The most distinctive feature of this site is an aspartate on a β-strand, directly preceded by one phenylalanine and followed, two residues on, by another. A binder here has to satisfy a buried-looking negative charge and cover greasy aromatic rings at the same time. The target is the FDX-ACB domain of the phenylalanine–tRNA ligase beta subunit from *Bartonella henselae*, part of the enzyme that attaches phenylalanine to its tRNA. Structures and binding outcomes alike were computed by a model, not measured, so whether any of these designs really binds is unknown.

Target sequence: SSLQMVRRDFAFVVDKMVDSSLIVRAASGADKKLIHSVQVFDVFEDLSLGEEKKSVAIEVALQPIERTLTDEDIEELALKLVENVTRMTGASLR

Starting binder, a 93-residue minibinder: SRELVFRLVDLYVEEGDYEGAVQVLVDARRRAGPGDRELLGRLVEVTDEMPRPSAAIRSLSGARAEFPEDAEVFNEALPAKYAALAEDQAARR

Backbone model:
């Protein structure tokens, strides 16, 4: 496909015992058709969040298949992704 | 020389090539060795000028990975970048 890939960054706050791989799996599973890849680009234990919390930054790459994604399509995907990561990991949005 | 490194960094920043500026500083820090706070301080300043918070986070995270003995320098800068990223995410809702 020649459709442009769309990249979006997210940051989540989780218990520091939560494995980043679970965050990646939860994010990837939010839409297996559109989500091409999920990559962690930072993990940061910021004490201002609480002693047992960390921030995890991820990049989500969306690959359209049949048509270009509208802003609404991307927003709907982002809501599903946040919902799924929150449910599976206990995360809050950073 | 240190002065030439900083002048080159300034030129990269002027051109808007912030990642290039960071790379110059990383290379210079590699040559200077541990304990050179001035080069890392300038690196943090460059990340303050980056228009995208996620780019700043990537640069700080990469520098921390390469110079883990100086992790405190980068960890001190990161909370503001994460706060800025969170504001960008909220504005998109």
């Amino acid at each position: 496909s020649s459709l442009q890939m769309v990249r979006r960054d997210f940051a989540f706050v989780v218990d520091k015992m939560v494995d980043s791989s679970l965050i990646v799996r939860a994010a990837s599973g939010a839409d297996k058709k559109l989500i091409h890849s999920v990559q962690v680009f930072d993990v940061f234990e910021d004490l201002s969040l609480g002693e047992e919390k960390k921030s995890v930054a991820i990049e989500v790459a969306l690959q359209p298949i049949e048509r270009t994604l509208t802003d609404e399509d991307i927003e709907e995907l982002a809501l599903k992704l946040v919902e799924n990561v929150t449910r599976m990991t206990g995360a809050s949005l950073r | 020389s240190r002065e030439l490194v900083f002048r080159l960094v300034d030129l990269y920043v002027e051109e808007g090539d912030y990642e290039g500026a960071v790379q110059v500083l990383v290379d210079a820090r590699r040559r200077a060795g541990p304990g050179d706070r001035e080069l890392l301080g300038r690196l943090v300043e460059v990340t303050d000028e980056m228009p995208r918070p996620s780019a700043a986070i990537r640069s700080l995270s990469g520098a921390r990975a390469e110079f883990p003995e100086d992790a405190e320098v980068f960890n001190e800068a990161l909370p503001a970048k994460y706060a800025a990223l969170a504001e960008d995410q909220a504005a998109r809702r």

The aspartate is target Asp42, and its aromatic neighbors are Phe41 and Phe44. Around them lie target Asp9, Phe10 and Ala11 on one strand, Ala57 and Glu59 on another, and Leu93 and Arg94 in a loop. The starting binder met this surface mainly with two helices, the fourth and fifth. Each variant below was made from the best design so far and compared with it.

## Variant 1: R64N+A86Q

Binder Arg64, on helix 4, formed a salt bridge with target Asp42, and its side chain hydrogen-bonded to the backbone of Val43. Binder Ala86, on helix 5, packed against target Arg94. The substitutions put a shorter, neutral amide at 64 and a longer one at 86.

Bottom line on R64N+A86Q: much poorer predicted binding. The starting design was kept. The model gave no reliable placement for either new side chain. Losing the positive charge opposite Asp42 probably hurt, but the pair was not separated.

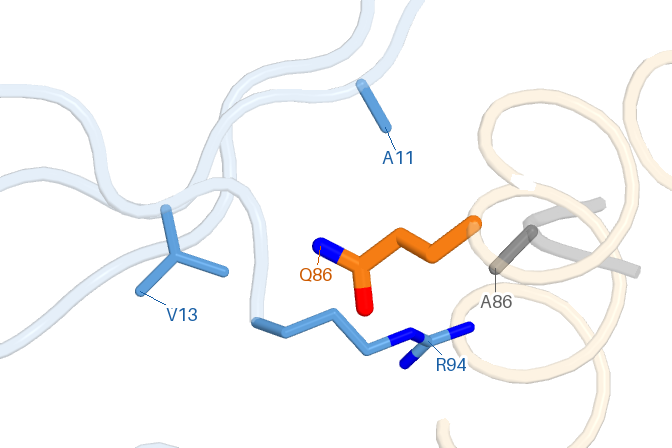
Close-up of A86Q, with the old side chain in gray, the new one in orange, and target residues Ala11, Val13 and Arg94 in blue. Here and below, any dashes link polar atoms that lie close in one sampled model; a bond that most other predictions lack is treated as absent in the text.

## Variant 2: R52V

Binder Arg52 sat in a loop and made no steady contact with the target. The substitution replaced its long, charged side chain with a small hydrophobic one.

If R52V is tested, the prediction is that it should come out about level with the best design so far, and it was not carried forward. Val52 did not touch the target either. Elsewhere, binder Gln89 gained a hydrogen bond to the backbone of target Ala11, with no clear effect on the ranking.

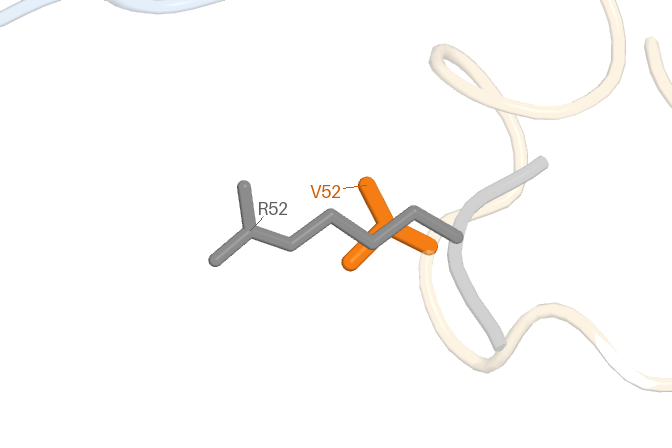
Close-up of R52V, where no target residue is close enough to be drawn.

## Variant 3: Y82H+L85K

Binder Tyr82, on helix 5, packed against target Ala11, Asp42, Phe44, Ser55, Ala57 and Arg94, and hydrogen-bonded to Asp42. One helical turn on, binder Leu85 only grazed target Asp9 and Ala11. Histidine and lysine took their places.

Record for Y82H+L85K. Predicted outcome: a large loss of affinity. The starting design remained the best. No trustworthy pose emerged, so new contacts cannot be described. The smaller ring of histidine may have covered less of the surface that Tyr82 had filled, though Lys85 could equally be to blame.

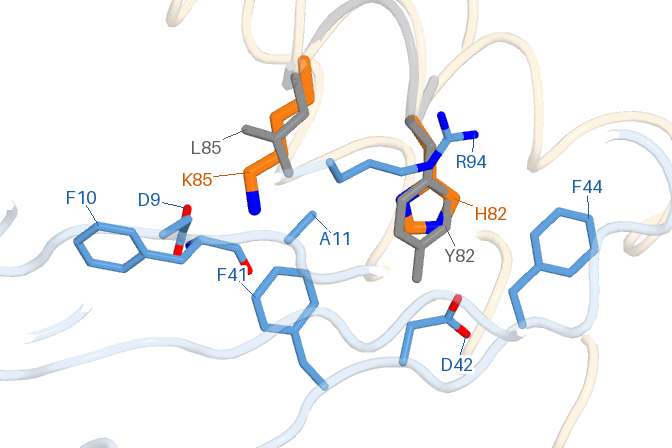
Close-up of Y82H+L85K laid onto the earlier design's pose, with target residues Asp9, Phe10, Ala11, Phe41, Asp42, Phe44 and Arg94.

## Variant 4: S61W+R64Y

Binder Ser61, on helix 4, hydrogen-bonded to target Asp42 and to the backbone of Phe41, and packed on Asp42. Arg64, next to it on the helix face, held its salt bridge with Asp42 and its hydrogen bond to the Val43 backbone. Both positions received large aromatic side chains.

The S61W+R64Y variant, set against the best design so far, is predicted to be a much weaker binder of the target. It was set aside. Its modelled pose was too uncertain to read. A likely reason is that two bulky rings replaced a small polar group and a positive charge around Asp42; the share of each is unknown.

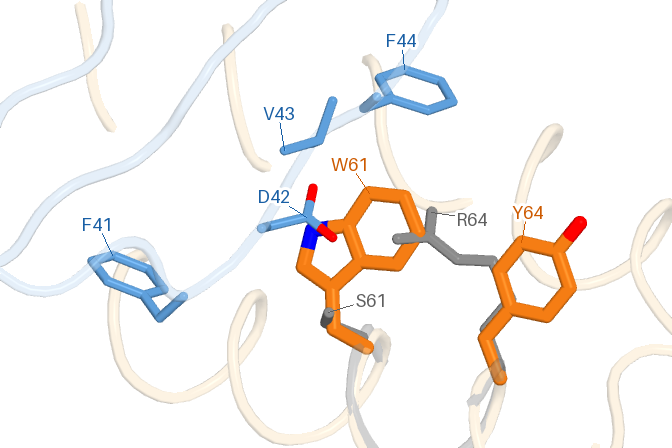
Close-up of S61W+R64Y laid onto the earlier design's pose, with target residues Phe41, Asp42, Val43 and Phe44.

## Variant 5: Q89R

Binder Gln89, near the end of helix 5, used its side chain to hydrogen-bond to the backbone of target Asp9, and it packed on Phe10. Arginine is longer and positively charged.

Looking at Q89R, the predicted binding verdict is strongly unfavorable, and the starting design stayed in place. The model could not place Arg89 with confidence. The added length and charge probably suited this spot poorly, since target Arg94 is close by.

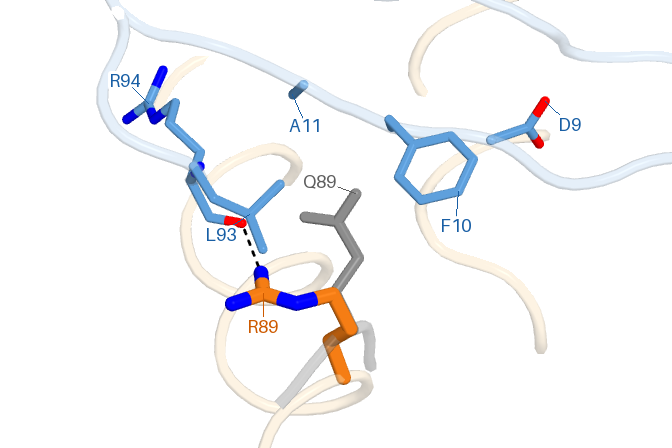
Close-up of Q89R, with target residues Asp9, Phe10, Ala11, Leu93 and Arg94.

## Variant 6: L78F+Q89L

Binder Leu78, on helix 5, packed on target Phe44. Gln89 still made its hydrogen bond to the Asp9 backbone and its contact with Phe10. The substitutions enlarged the first side chain and made the second purely hydrophobic.

Bottom line on L78F+Q89L: much poorer predicted binding, so nothing was carried forward. The new contacts were left unresolved. Leucine cannot make the hydrogen bond that Gln89 made, which may explain part of the loss, but the effect of Phe78 was not isolated.

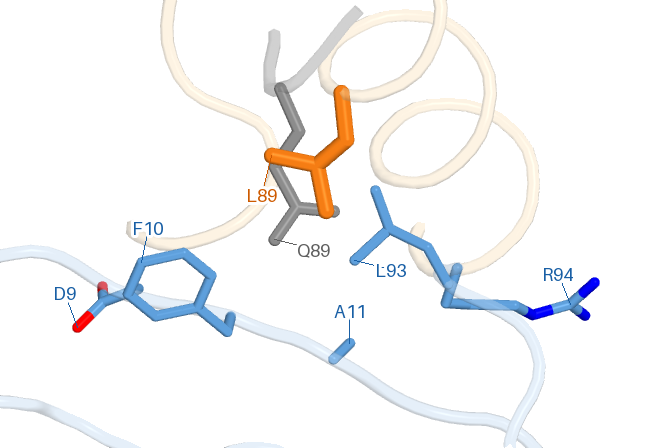
Close-up of Q89L, with target residues Asp9, Phe10, Ala11, Leu93 and Arg94.

## Variant 7: Y82L

Tyr82 was changed alone this time. In the best design so far it still spread over target Ala11, Asp42, Phe44, Ser55, Ala57 and Arg94 and hydrogen-bonded to Asp42. Leucine is smaller and has no polar group.

If Y82L is tested, the prediction is that it should come out far behind the best design so far, which was retained. No dependable position for Leu82 was found. The probable cause is the missing polar partner for Asp42.

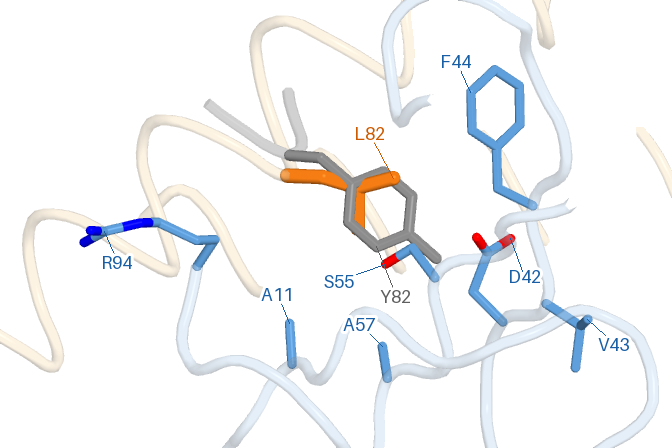
Close-up of Y82L, with target residues Ala11, Asp42, Val43, Phe44, Ser55, Ala57 and Arg94.

## Variant 8: D48P+M50Y

Binder Asp48, on helix 3, and Met50, in the following loop, both lay away from the target and made no steady contact with it. Proline and tyrosine replaced them.

Record for D48P+M50Y. Predicted outcome: a loss of affinity, plain but not among the largest. The starting design was kept. Neither new residue reached the target, while Tyr82 lost its packing on target Arg94. The contacts explain little more; proline in a helix may have disturbed the binder's own fold.

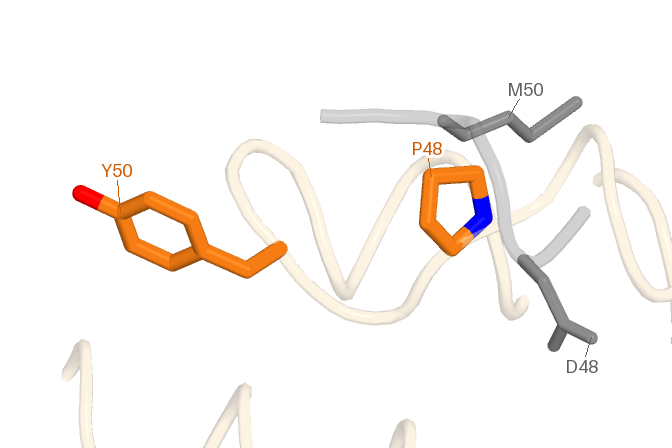
Close-up of D48P+M50Y, where no target residue is close enough to be drawn.

## Variant 9: R64A+L78G

Arg64 again supplied the salt bridge with target Asp42 and the hydrogen bond to the Val43 backbone, and Leu78 packed on Phe44. Alanine and glycine removed most of both side chains.

The R64A+L78G variant, set against the best design so far, is predicted to be a much weaker binder of the target, and it was dropped. The interface could not be modelled with confidence. The lost charge opposite Asp42 is a plausible cause, but the lost bulk at 78 came with it.

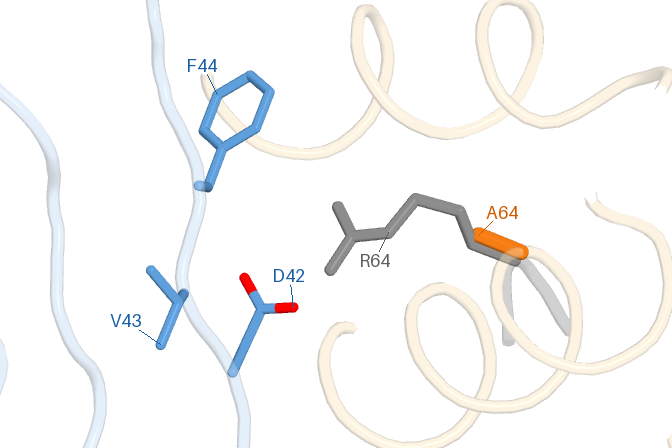
Close-up of R64A laid onto the earlier design's pose, with target residues Asp42, Val43 and Phe44.

## Variant 10: L85F

Binder Leu85, on helix 5, made only marginal contact with target Asp9 and Ala11. Phenylalanine is larger, flat and aromatic.

Looking at L85F, the predicted binding verdict is favorable, and this variant became the best design so far. Phe85 packed on target Asp9, Phe10 and Ala11. In exchange, Ser54 lost its packing on Phe41 and Gln89 its packing on Phe10, while binder Arg92 no longer sat close to the like charge of target Arg8. The larger hydrophobic surface probably accounts for the gain.

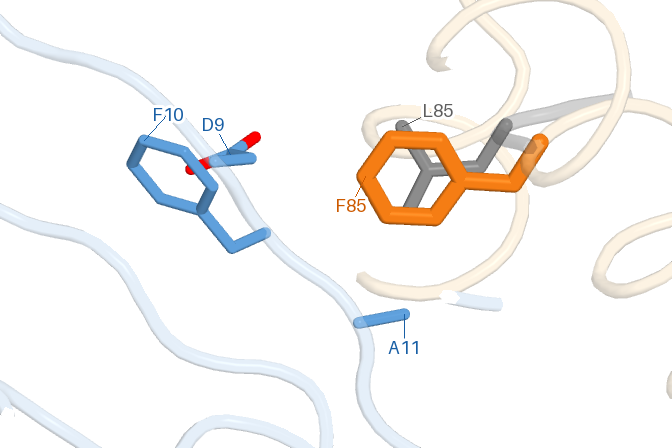
Close-up of L85F, with target residues Asp9, Phe10 and Ala11.

## Variant 11: F85Y

Phe85 now packed on target Asp9, Phe10 and Ala11. Tyrosine keeps the ring and adds a hydroxyl group.

Bottom line on F85Y: much poorer predicted binding, and Phe85 was retained. The model offered no firm pose for Tyr85. The extra polar group was probably unwelcome in a spot where a plain hydrophobic ring had fitted.

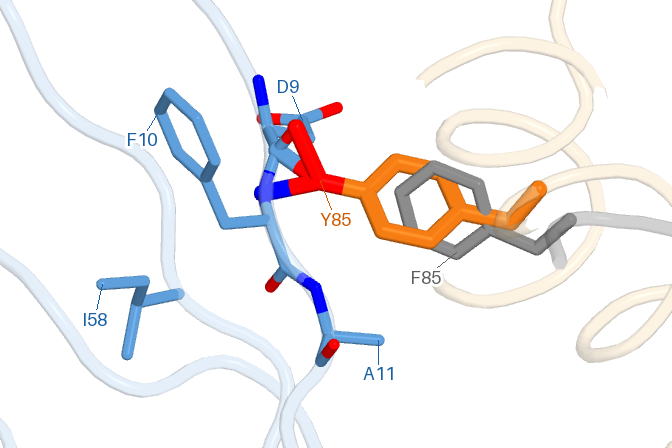
Close-up of F85Y, with target residues Asp9, Phe10, Ala11 and Ile58.

## Variant 12: R52V

The loop substitution was made again, now in the design carrying Phe85. Arg52 still had no steady contact with the target.

If R52V is tested in this background, the prediction is that it should come out ahead of the best design so far. It was carried forward. Val52 made no steady target contact, and no other contact changed, so the interface does not explain the gain or why the same substitution had been neutral before.

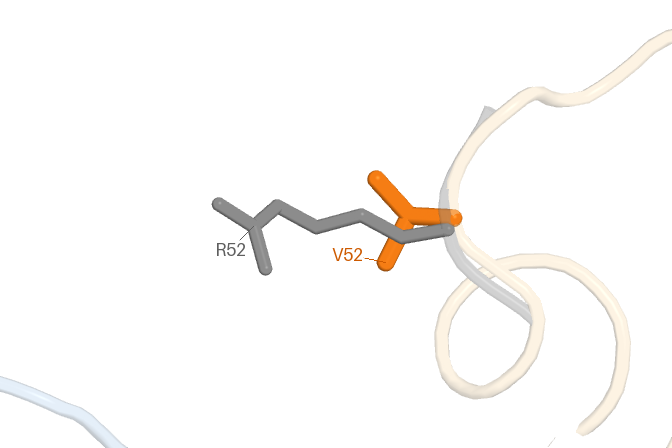
Close-up of R52V in the design carrying Phe85, where no target residue is close enough to be drawn.

## Variant 13: R58L+R92Q

Binder Arg58, on helix 4, formed salt bridges with target Asp9 and Glu59 and packed on Phe41. Arg92, at the far end of helix 5, came only loosely near target Glu75. Both arginines were replaced by uncharged residues.

Record for R58L+R92Q. Predicted outcome: a large loss of affinity. The design with Phe85 and Val52 remained the best. New contacts could not be assigned. Losing the charge that faced two acidic residues is the likelier reason, given how little Arg92 touched, but the two were not tested apart.

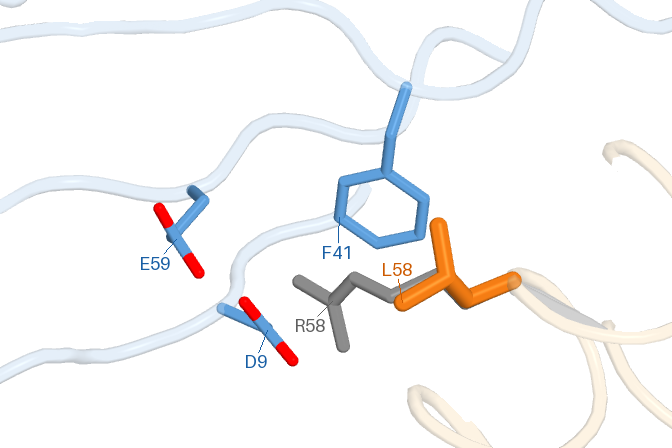
Close-up of R58L laid onto the earlier design's pose, with target residues Asp9, Phe41 and Glu59.

## Variant 14: Y82L

Leucine was tried again at 82, now alongside Phe85 and Val52. Tyr82 had kept its broad packing and its hydrogen bond to target Asp42.

The Y82L variant, set against the best design so far, is predicted to be a much weaker binder of the target, and it was not kept. Once more the pose was unreliable. The same inference holds as before: leucine offers Asp42 no polar partner.

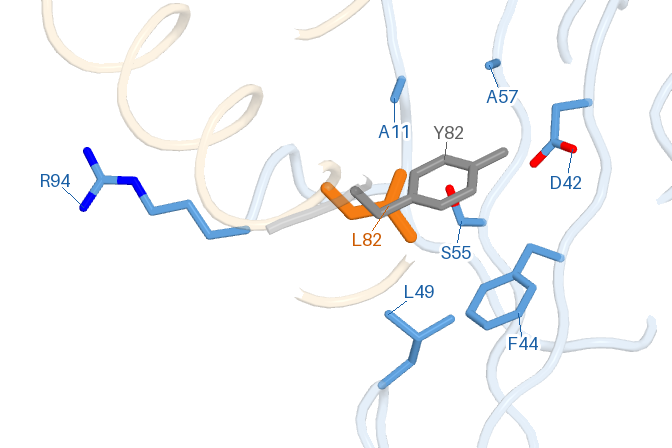
Close-up of Y82L in the design carrying Phe85 and Val52, with target residues Ala11, Asp42, Phe44, Leu49, Ser55, Ala57 and Arg94.

## Variant 15: P79E

Binder Pro79, on helix 5, packed on target Phe44 and Asp46. Glutamate brought a negative charge to this edge of the site.

Looking at P79E, the predicted binding verdict is unfavorable, though less severely than for many variants, and Pro79 stayed. Glu79 still packed on Phe44 but now lay close to Asp46, and repulsion between the two negative charges probably cost affinity.

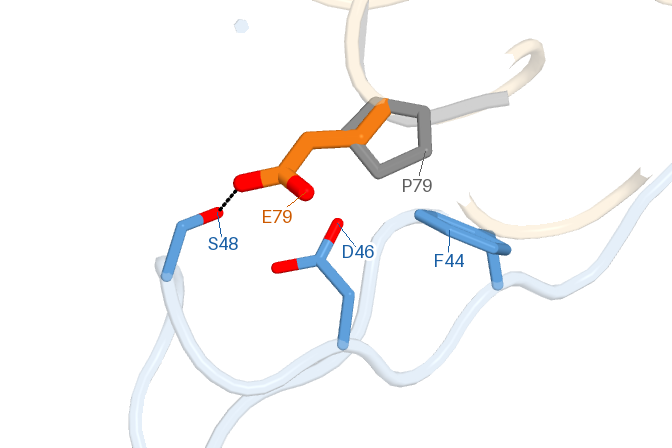
Close-up of P79E, with target residues Phe44, Asp46 and Ser48.

## Variant 16: I57V+Y82R

Binder Ile57, on helix 4, packed on target Phe41 and Asp42; valine is slightly smaller. Tyr82 still had its wide contacts and its hydrogen bond to Asp42; arginine exchanged the ring for a long, positively charged chain.

Bottom line on I57V+Y82R: much improved predicted binding, and both substitutions were carried forward. Val57 kept the contacts of Ile57. Arg82 formed a salt bridge with Asp42 and packed on Phe44, while its backbone hydrogen-bonded to Arg94. Phe85 also gained packing on Phe41, although binder Asn75, Leu78 and Pro79 lost theirs on Phe44. The new charge pairing is the likeliest source of the gain, but neither substitution was tested alone.

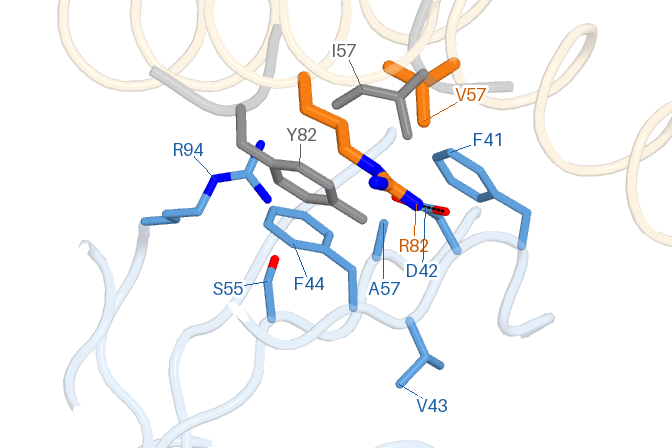
Close-up of I57V+Y82R, with target residues Phe41, Asp42, Val43, Phe44, Ser55, Ala57 and Arg94.

## Variant 17: R93A

Binder Arg93, the last residue of the chain, packed on target Leu93. Alanine cut the side chain short.

If R93A is tested, the prediction is that it should come out about level with the best design so far, so Arg93 was kept. Ala93 made no steady contact with the target, which suggests that the lost packing had contributed little.

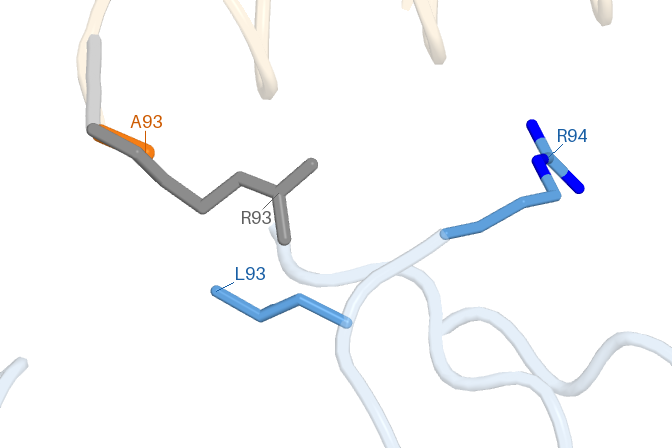
Close-up of R93A, with target residues Leu93 and Arg94.

## Variant 18: R82F

Arg82 held the salt bridge with target Asp42, packed on Phe44 and hydrogen-bonded through its backbone to Arg94. Phenylalanine brought back a ring, without charge or hydroxyl.

Record for R82F. Predicted outcome: a large loss of affinity, and Arg82 was retained. No clear pose was available for Phe82. An aromatic ring alone probably could not make up for the lost polar partner to Asp42.

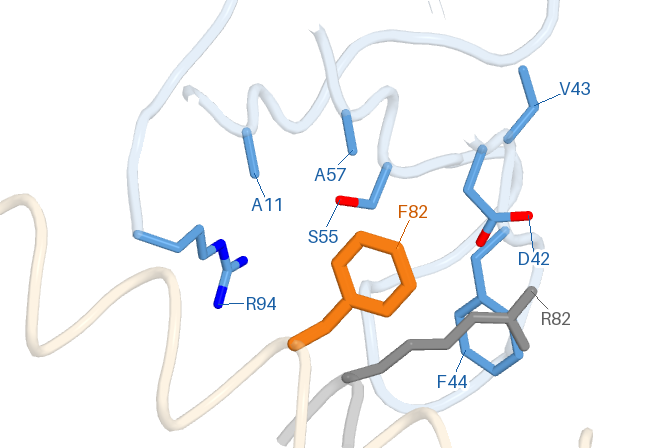
Close-up of R82F, with target residues Ala11, Asp42, Val43, Phe44, Ser55, Ala57 and Arg94.

## Variant 19: R58Y+R82L

Arg58 still bridged target Asp9 and Glu59 and packed on Phe41, and Arg82 still paired with Asp42. Tyrosine and leucine removed both positive charges.

The R58Y+R82L variant, set against the best design so far, is predicted to be a much weaker binder of the target, and it was rejected. Its contacts could not be modelled reliably. The loss of positive charge facing three acidic residues is a reasonable explanation, though the pair does not show which loss mattered more.

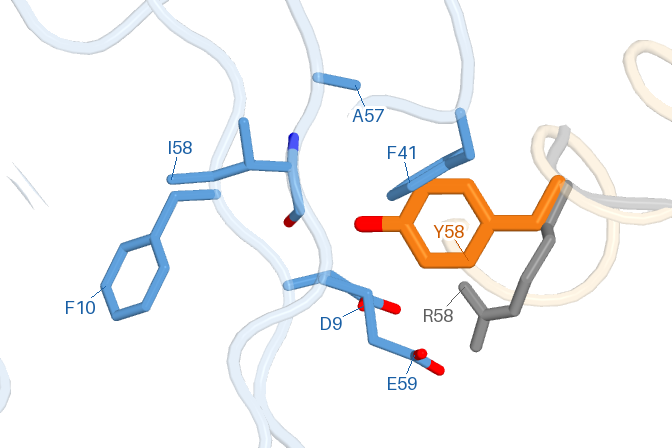
Close-up of R58Y laid onto the earlier design's pose, with target residues Asp9, Phe10, Phe41, Ala57, Ile58 and Glu59.

## The final design

The best design overall was the I57V+Y82R variant, which also carried L85F and R52V. It was predicted to bind far better than the starting design.

Final binder sequence: SRELVFRLVDLYVEEGDYEGAVQVLVDARRRAGPGDRELLGRLVEVTDEMPVPSAAVRSLSGARAEFPEDAEVFNEALPAKRAAFAEDQAARR

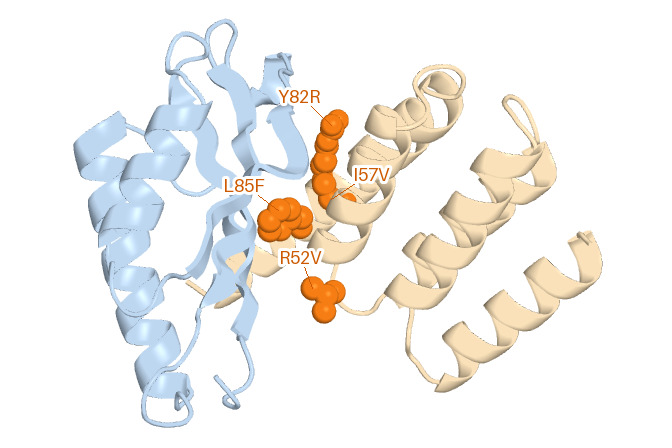
The whole final complex, with the target in pale blue, the binder in pale orange, and the side chains that differ from the start as orange spheres.

## What this target wants from a binder

The predictions favor positive charge around the acidic residues. At binder position 82, arginine opposite target Asp42 did best, and tyrosine, with its hydrogen bond, was workable. Leucine and phenylalanine each failed as single substitutions. Arginine at 64, also facing Asp42, and at 58, facing Asp9 and Glu59, appear worth keeping: every replacement coincided with a large predicted loss, though always in company with another change.

Position 85 calls for a purely hydrophobic aromatic ring against Asp9, Phe10 and Ala11. Phenylalanine beat leucine, and tyrosine lost badly. Position 57 tolerates a small branched hydrophobic residue against Phe41 and Asp42, although valine was tested only together with Arg82.

Position 89 favors a neutral, polar glutamine that can reach the target's backbone. Arginine failed there alone, and leucine failed in a pair. Small residues at 61 and 86 fit the final interface, but the larger ones tried there were never isolated.

The predictions advise against negative charge at 79, near target Asp46, and against uncharged side chains at 82 that offer Asp42 no polar partner. Contact alone is a poor guide at the margins: trimming Arg93 changed little, while R52V, which never touched the target, was neutral in one background and helpful in another.